Interface mutations in a minibinder against a cyanobacterial L,D-transpeptidase

A tyrosine set in a nonpolar stretch of strand, among proline, valine and alanine, marked the binding site on the target, an L,D-transpeptidase from Cyanophyceae. Structures were predicted, and binding outcomes were computed from them rather than measured.

Target sequence, possibly a single domain: MARAIYTLKQSDQRWIQVDLSEQNLIAWEGNKPVYAVTISSGKRSTPTLVGTFKVQTKHRKTRMRGPGYNVPNVPHTMYYYRGYAIHGAYWHKKFGTPVSHGCVNVAPNHAKWIFEWASVGTPVIVKK

Starting 90-residue binder: MSYKVKLIVELEGDIVRVRADVPEEVRELAKEKIGEDGFLRVRFSFPDGDEEVRGVVMIFDDGDVILASTTDDAEPLAEKLKDFEVEVEE

The two are predicted to dock like this:
Amino acid sequence: MARAIYTLKQSDQRWIQVDLSEQNLIAWEGNKPVYAVTISSGKRSTPTLVGTFKVQTKHRKTRMRGPGYNVPNVPHTMYYYRGYAIHGAYWHKKFGTPVSHGCVNVAPNHAKWIFEWASVGTPVIVKK
Amino acid sequence: MSYKVKLIVELEGDIVRVRADVPEEVRELAKEKIGEDGFLRVRFSFPDGDEEVRGVVMIFDDGDVILASTTDDAEPLAEKLKDFEVEVEE
């Protein structure tokens, strides 16, 4: 992980860093941060997965289903690993507290910004 | 020692952005963080009705400042931050 972050910071790439302990997301261009937002990651029983990933698909709106949830019209969703995504969350305002089922919840207006800035292939680094 | 950093608050549609004239002493403190996060984190919170607005101001060694906040409502946040000064401690 540290080597991946070092390499990204030496580049001109856009990349996303999710910091689980700080409950924030930083949008980077190389070593220059361009945007930051407080997020809500997975609760202890359904944790957000640490790792090095990349945006696989992007959806302006999508339905999200899983154990204990069925949420329509989830805005600005970017899947980065299996069912894990960064997305808007209109149904709660508990940003700064890990309450999700594993995804990275972002307030809708901020999720729109990140969605429009990022592309398929944008690296997503999730760290503790 | 503590330093105060006055934020210059701007609205960009539904998003609050900030700038600041960061004192040299604070920029030097940010340089000490390059081997760690690469910036100073300054946490804040204040009440907004029945909820708490929480956020972080990130201060960089070149004087750039970035706001990470939790609110959807940009205009109320911008108004509350208009006279807000961030306190940075050594």

In the starting model, binder Met58, Phe60, Ile66 and Ala68 covered a largely nonpolar surface made of target Asn24, Ile26, Pro33, Val34, Ala36 and Val37. Binder Ile15 lay against target Tyr35 and Trp113, while binder Arg41 and Arg43 paired with target Asp19 and Glu22, respectively. All mutations were in the binder. Each mutant was made from, and compared with, the best design so far, termed the reference.

1. Isoleucine 66, a strand residue resting on target Pro33, Val34 and Ala36, was changed to leucine. Carrying this mutation, the binder was predicted to interact far more strongly than the starting design, and it became the reference. Leu66 kept those neighbors and also reached target Tyr35. Elsewhere, binder Arg17 met the same tyrosine, and binder Asp72 formed a salt bridge with target Lys93. Leucine has the volume of isoleucine but branches farther from the backbone, a shape that probably suited this surface better.

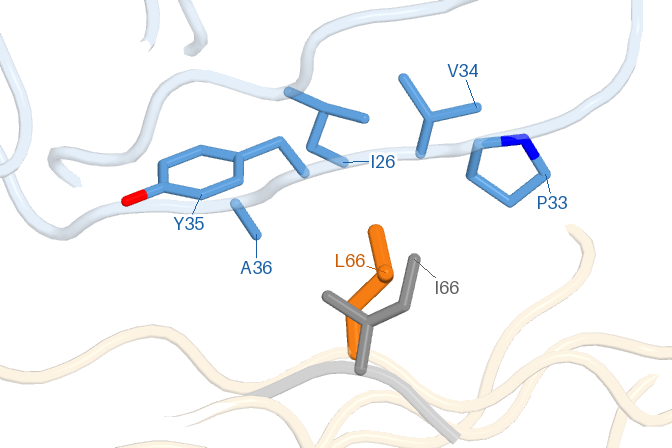
Isoleucine 66 (gray, old side chain) to leucine (orange, new), with target Ile26, Pro33, Val34, Tyr35 and Ala36 in blue. Throughout, dashed lines are the polar contacts of just the one model drawn; the text goes by what most predictions agree on, which may be fewer bonds.

2. Alanine 68, which touched target Ala36 and Val37 from the same strand, was changed to phenylalanine. The computed verdict was a large loss, and the reference stood. The ring added contacts with target Asn24 and Ile26, but binder Phe39 lost target Ile26 and binder Arg41 lost its salt bridge to target Glu22. Fitting a ring in place of a methyl group probably disturbed the surrounding interface.

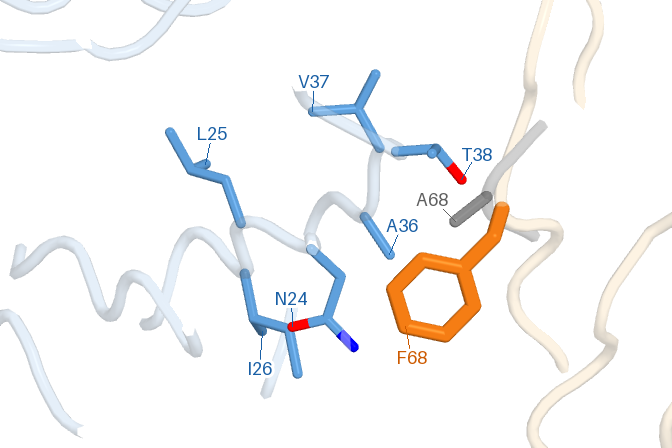
Alanine 68 to phenylalanine, with target Asn24, Ile26, Ala36 and Val37.

3. Arginine 43, a strand residue salt-bridged to target Glu22, was changed to methionine. In the prediction this seemed binding-neutral, and it was not kept. Met43 made no lasting target contact, suggesting that the bridge had contributed little, as is common for charge pairs that compete with water.

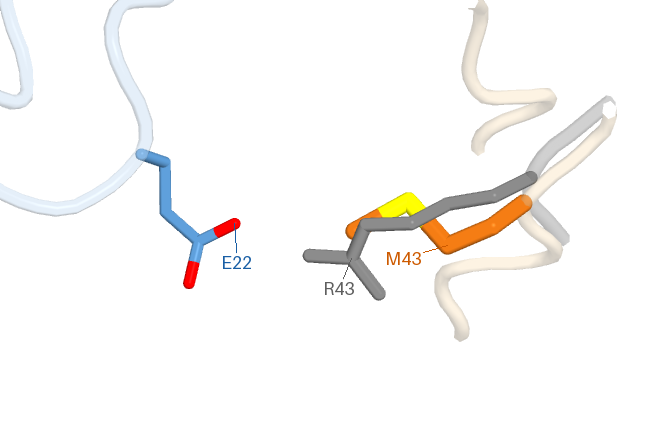
Arginine 43 to methionine, with target Glu22.

4. This mutant combined aspartate 14 to threonine, arginine 43 to asparagine and alanine 68 to isoleucine. On the target, loop residue Asp14 of the binder had hydrogen-bonded through its backbone to Asn109, the arginine had paired with Glu22, and the alanine had touched Ala36 and Val37. If these mutations were made, the prediction indicated, binding would be severely compromised, and none was retained. The binder could not be placed reliably, so no new contacts could be assigned. Crowding at position 68 was plausible given the phenylalanine result, but was not isolated here.

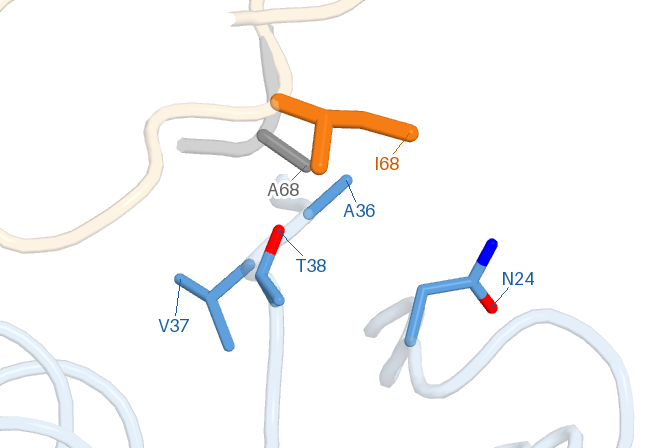
Alanine 68 to isoleucine, with target Asn24, Ala36, Val37 and Thr38.

5. Aspartate 64, a strand residue that only grazed target Lys32 and Pro33, was changed to threonine. The modelled effect on binding was favorable, and the mutant became the reference. Thr64 settled against target Pro33, and binder Ile15 reached target His110, although binder Asp62 and Thr70 lost contact with target Lys32 and Thr38, respectively. Threonine favors strands and offers a methyl group to the proline ring, either of which may have helped.

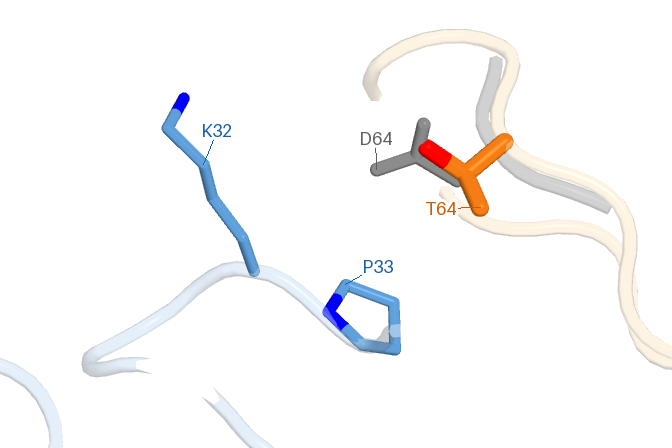
Aspartate 64 to threonine, with target Lys32 and Pro33.

6. Valine 5 to isoleucine, isoleucine 34 to glycine and serine 69 to alanine were introduced together. The first two positions, in a strand and a helix, had no persistent target contact, while the serine backbone hydrogen-bonded to target Thr38. With all three present, the binder's hold was predicted to tighten, and this mutant became the reference. Ala69 kept the backbone bond, and the other two stayed out of contact. Binder Ile15 gained target Asn109, and binder Asp37 paired with target Lys127 while approaching the like-charged target Asp19. An indirect adjustment of the fold was possible, but no single mutation could be credited.

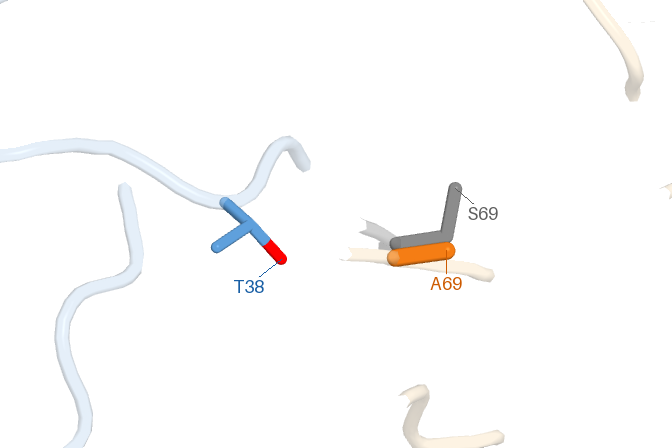
Serine 69 to alanine, with target Thr38.

7. This mutant carried aspartate 14 to histidine, arginine 17 to alanine and alanine 68 to histidine. The aspartate had contacted target Asn109, the arginine had lain on target Tyr35 and hydrogen-bonded to the backbone of target Val34, and the alanine had touched target Ala36 and Val37. The mutant formed a weaker predicted interaction than the reference and was set aside. His14 kept its backbone bond and His68 added hydrogen bonds to target Asn24 and Thr38, but Ala17 no longer reached the target and binder Met58 lost target Asn24. Either removal of the arginine or bulk at position 68 could have been responsible.

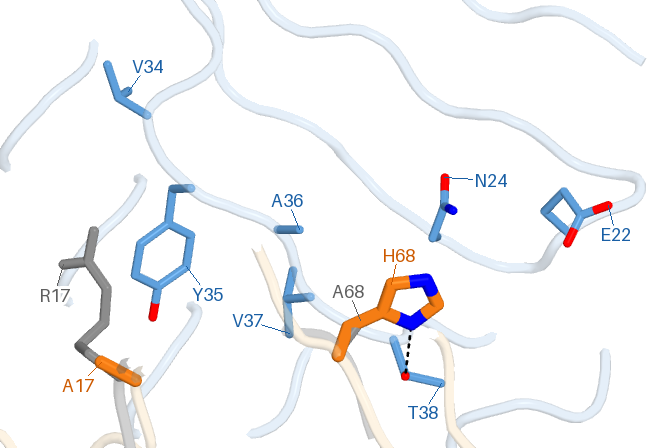
Alanine 68 to histidine and arginine 17 to alanine, with target Asn24, Val34, Tyr35 and Thr38.

8. Valine 86, a strand residue outside the interface, was changed to leucine. The computed verdict was neutral, leaving the reference in place. Leu86 did not engage the target either, which probably explained the result.

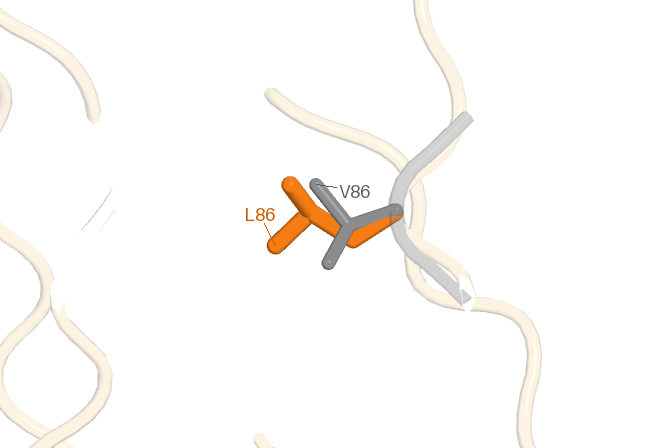
Valine 86 to leucine, with no target residue near enough to draw.

9. Phenylalanine 39, a strand residue lying against target Ile26, was changed to leucine. Predicted binding seemed unaffected, and the mutation was not carried forward. Leu39 only brushed that isoleucine, while binder Glu36 and Asp37 gained polar contacts with target Lys9. Either the ring mattered little or these contacts offset its removal.

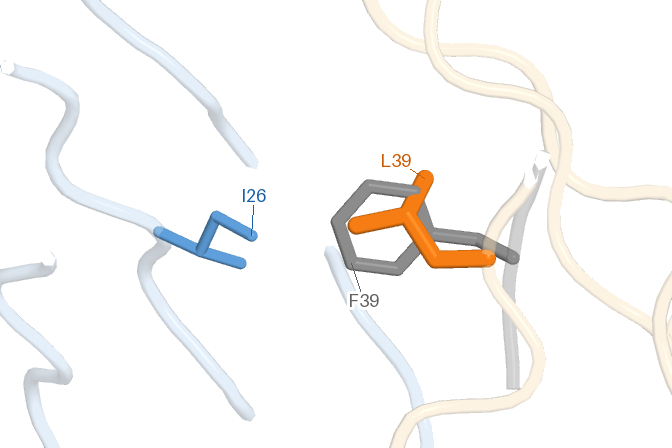
Phenylalanine 39 to leucine, with target Ile26.

10. Aspartate 72, a loop residue salt-bridged to target Lys93, was changed to leucine. Were this mutation made, the model indicated, binding would probably be compromised, so the aspartate stayed. Leu72 lay against target Phe95 and Ala107 instead. These nonpolar contacts apparently did not make up for what the aspartate had provided.

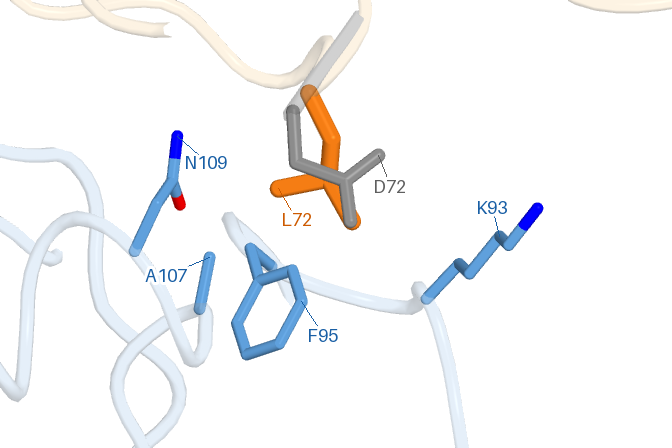
Aspartate 72 to leucine, with target Lys93, Phe95, Ala107 and Asn109.

11. Aspartate 72, the partner of target Lys93, was next changed to tryptophan. This had no appreciable effect on computed binding, and the reference was unchanged. Trp72 spread across target Lys93, Ala107, Pro108 and Asn109. The salt bridge thus appeared replaceable, perhaps because the broad ring supplied enough contact in exchange.

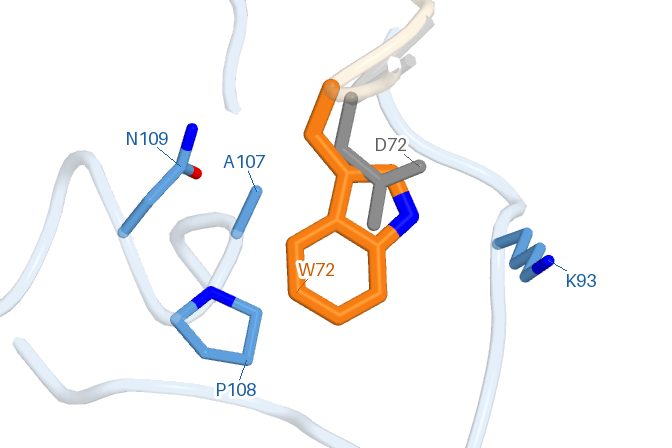
Aspartate 72 to tryptophan, with target Lys93, Ala107, Pro108 and Asn109.

12. Aspartate 14, which touched target Asn109 and hydrogen-bonded to it through the binder backbone, was changed to serine. With serine present, the binder's grip was expected to stay about the same, and the reference remained. Ser14 preserved the backbone bond and added a side-chain hydrogen bond to the same asparagine. The new bond probably gained little over bonding to water.

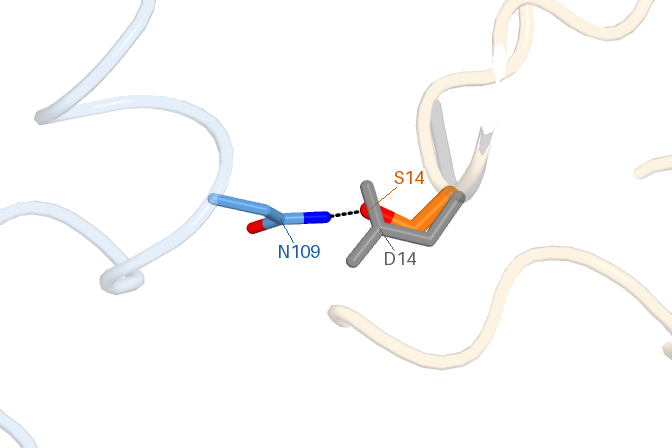
Aspartate 14 to serine, with target Asn109.

13. Isoleucine 15 to leucine, arginine 41 to proline and phenylalanine 60 to proline were combined, all in strands. On the target, the isoleucine had touched Tyr35, Asn109 and His110, the arginine had bridged Asp19 and Glu22, and the phenylalanine had covered Trp28 and Pro33. Carrying these mutations, the binder had a weaker modelled interaction than the reference, and they were dropped. Leu15 lost target Tyr35, Pro41 lost the salt bridges, and Pro60 lost target Trp28. Proline also lacks the amide hydrogen used in strand pairing, so the sheet may have suffered, but the causes could not be separated.

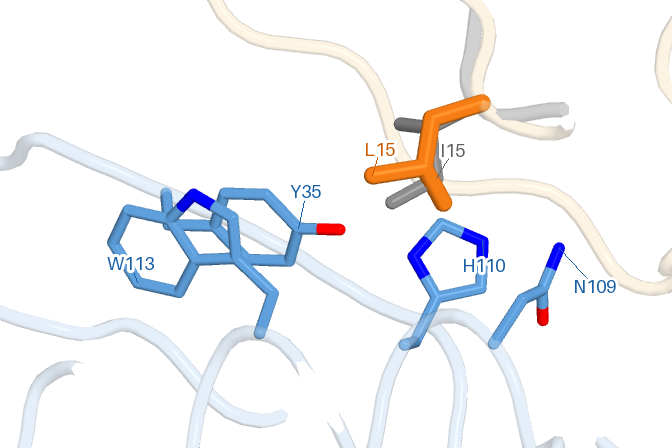
Isoleucine 15 to leucine, with target Tyr35, Asn109, His110 and Trp113.

14. This mutant joined phenylalanine 39 to methionine, aspartate 72 to glutamate and proline 76 to leucine. The phenylalanine had touched target Ile26 and the aspartate had paired with target Lys93, whereas the proline, in a helix, had no regular target partner. The predicted verdict was neutral, and none was adopted. Met39 and Glu72 preserved the earlier contacts, Glu72 also met target Ala107, and Leu76 remained off the interface. Retaining similar chemistry at both contact positions probably accounted for the result.

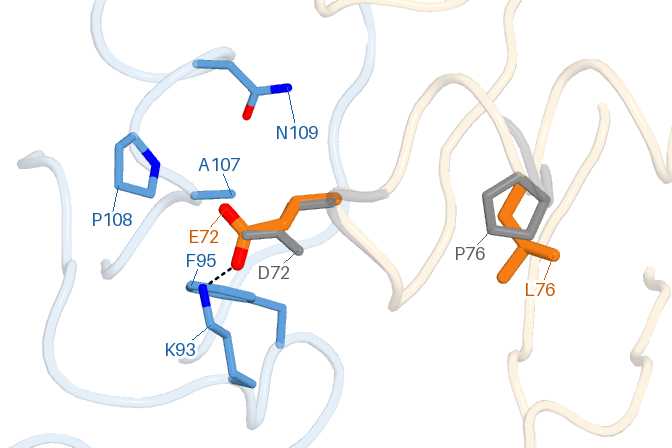
Aspartate 72 to glutamate and proline 76 to leucine, with target Lys93, Phe95 and Ala107.

15. Aspartate 14, in contact with target Asn109, was changed to threonine alone. The mutation seemed binding-neutral in the model and was not kept. Like serine, Thr14 hydrogen-bonded to that asparagine through both backbone and side chain. Threonine alone was therefore unlikely to explain the large loss in mutant 4.

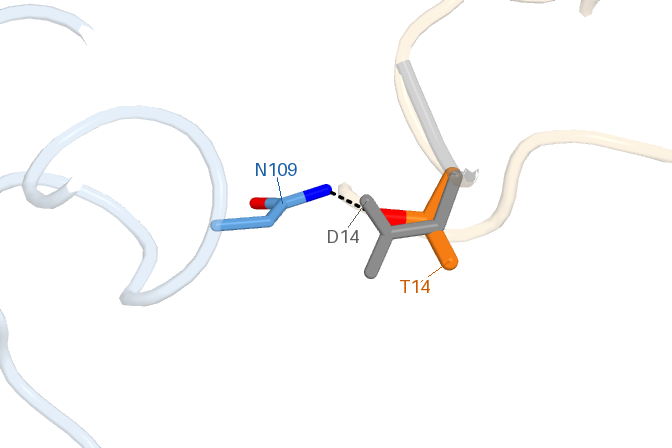
Aspartate 14 to threonine, with target Asn109.

16. Phenylalanine 39, the neighbor of target Ile26, was changed to glutamine. If this mutation were made, binding was expected to be essentially untouched, and the reference stood. Gln39 scarcely reached the isoleucine, and binder Asp37 exchanged target Lys127 for target Lys9 as its salt-bridge partner. Together with leucine and methionine, this suggested that position 39 did not require an aromatic ring.

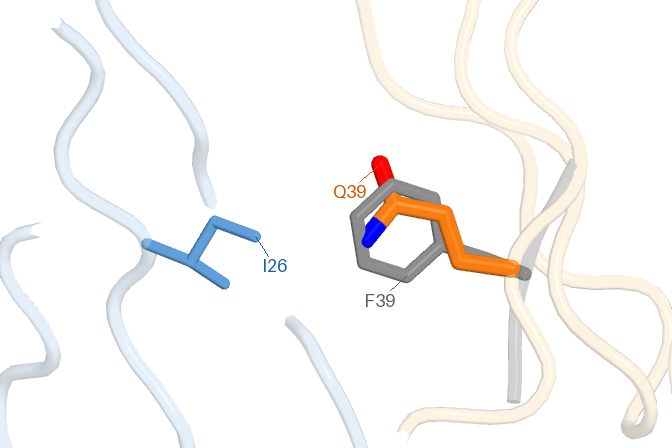
Phenylalanine 39 to glutamine, with target Ile26.

17. Aspartate 72, paired with target Lys93, was changed to asparagine. No real effect on binding was predicted, and the aspartate was retained. Asn72 gave up the salt bridge but touched target Ala107 and hydrogen-bonded to target Asn109. Every tolerated residue here had engaged target Lys93 or Asn109, whereas leucine had engaged neither, which may have mattered more than charge.

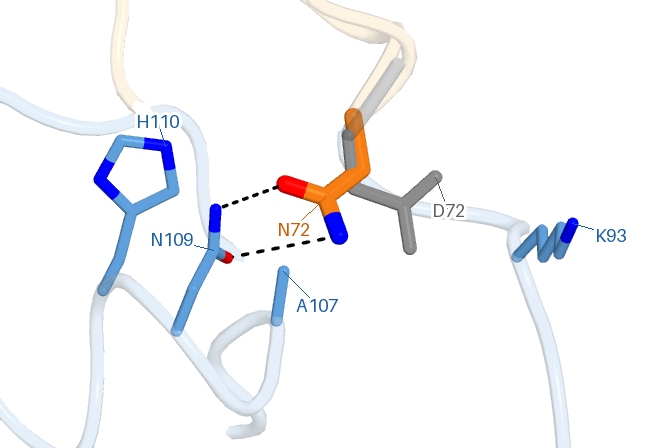
Aspartate 72 to asparagine, with target Lys93, Ala107, Asn109 and His110.

18. Leucine 67, a strand residue in marginal contact with target Ala36, was changed to isoleucine. With isoleucine present, the binder's hold was predicted to remain about level, and the reference did not change. Ile67 was equally marginal. Side chains alternate along a strand, so this one probably faced away from the surface used by binder Leu66 and Ala68.

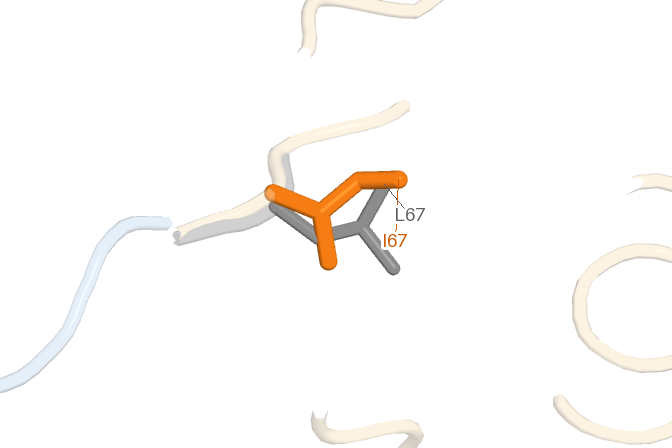
Leucine 67 to isoleucine, with no target residue near enough to draw.

The best design overall was mutant 6, which carried valine 5 to isoleucine, isoleucine 34 to glycine, aspartate 64 to threonine, isoleucine 66 to leucine and serine 69 to alanine. It was predicted to bind far better than the start, and its interface was modelled with confidence.

Final sequence: MSYKIKLIVELEGDIVRVRADVPEEVRELAKEKGGEDGFLRVRFSFPDGDEEVRGVVMIFDDGTVLLAATTDDAEPLAEKLKDFEVEVEE

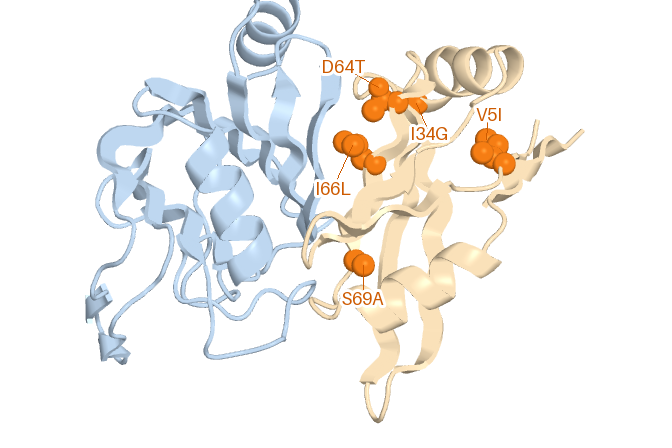
The final complex, with the target in pale blue, the binder in pale orange and side chains that differ from the start as orange spheres.

The predictions favored a binder strand fitted closely to target residues Pro33 to Thr38, with leucine at position 66, threonine at 64, a small alanine at 68 and a backbone hydrogen bond from 69. Around it, the best design placed nonpolar Ile15, Met58 and Phe60 against the target, Arg17 beside target Tyr35, and Arg41 near target Asp19 and Glu22, although none of these binder residues was varied alone. Binder positions 14, 39, 43, 67 and 86 tolerated the single mutations tried, and position 72 accepted side chains that reached target Lys93 or Asn109. The predictions disfavored leucine at 72, a combination that put prolines into interface strands and, above all, bulk at 68, where every mutant with a larger side chain fared worse, even when that side chain made additional contacts.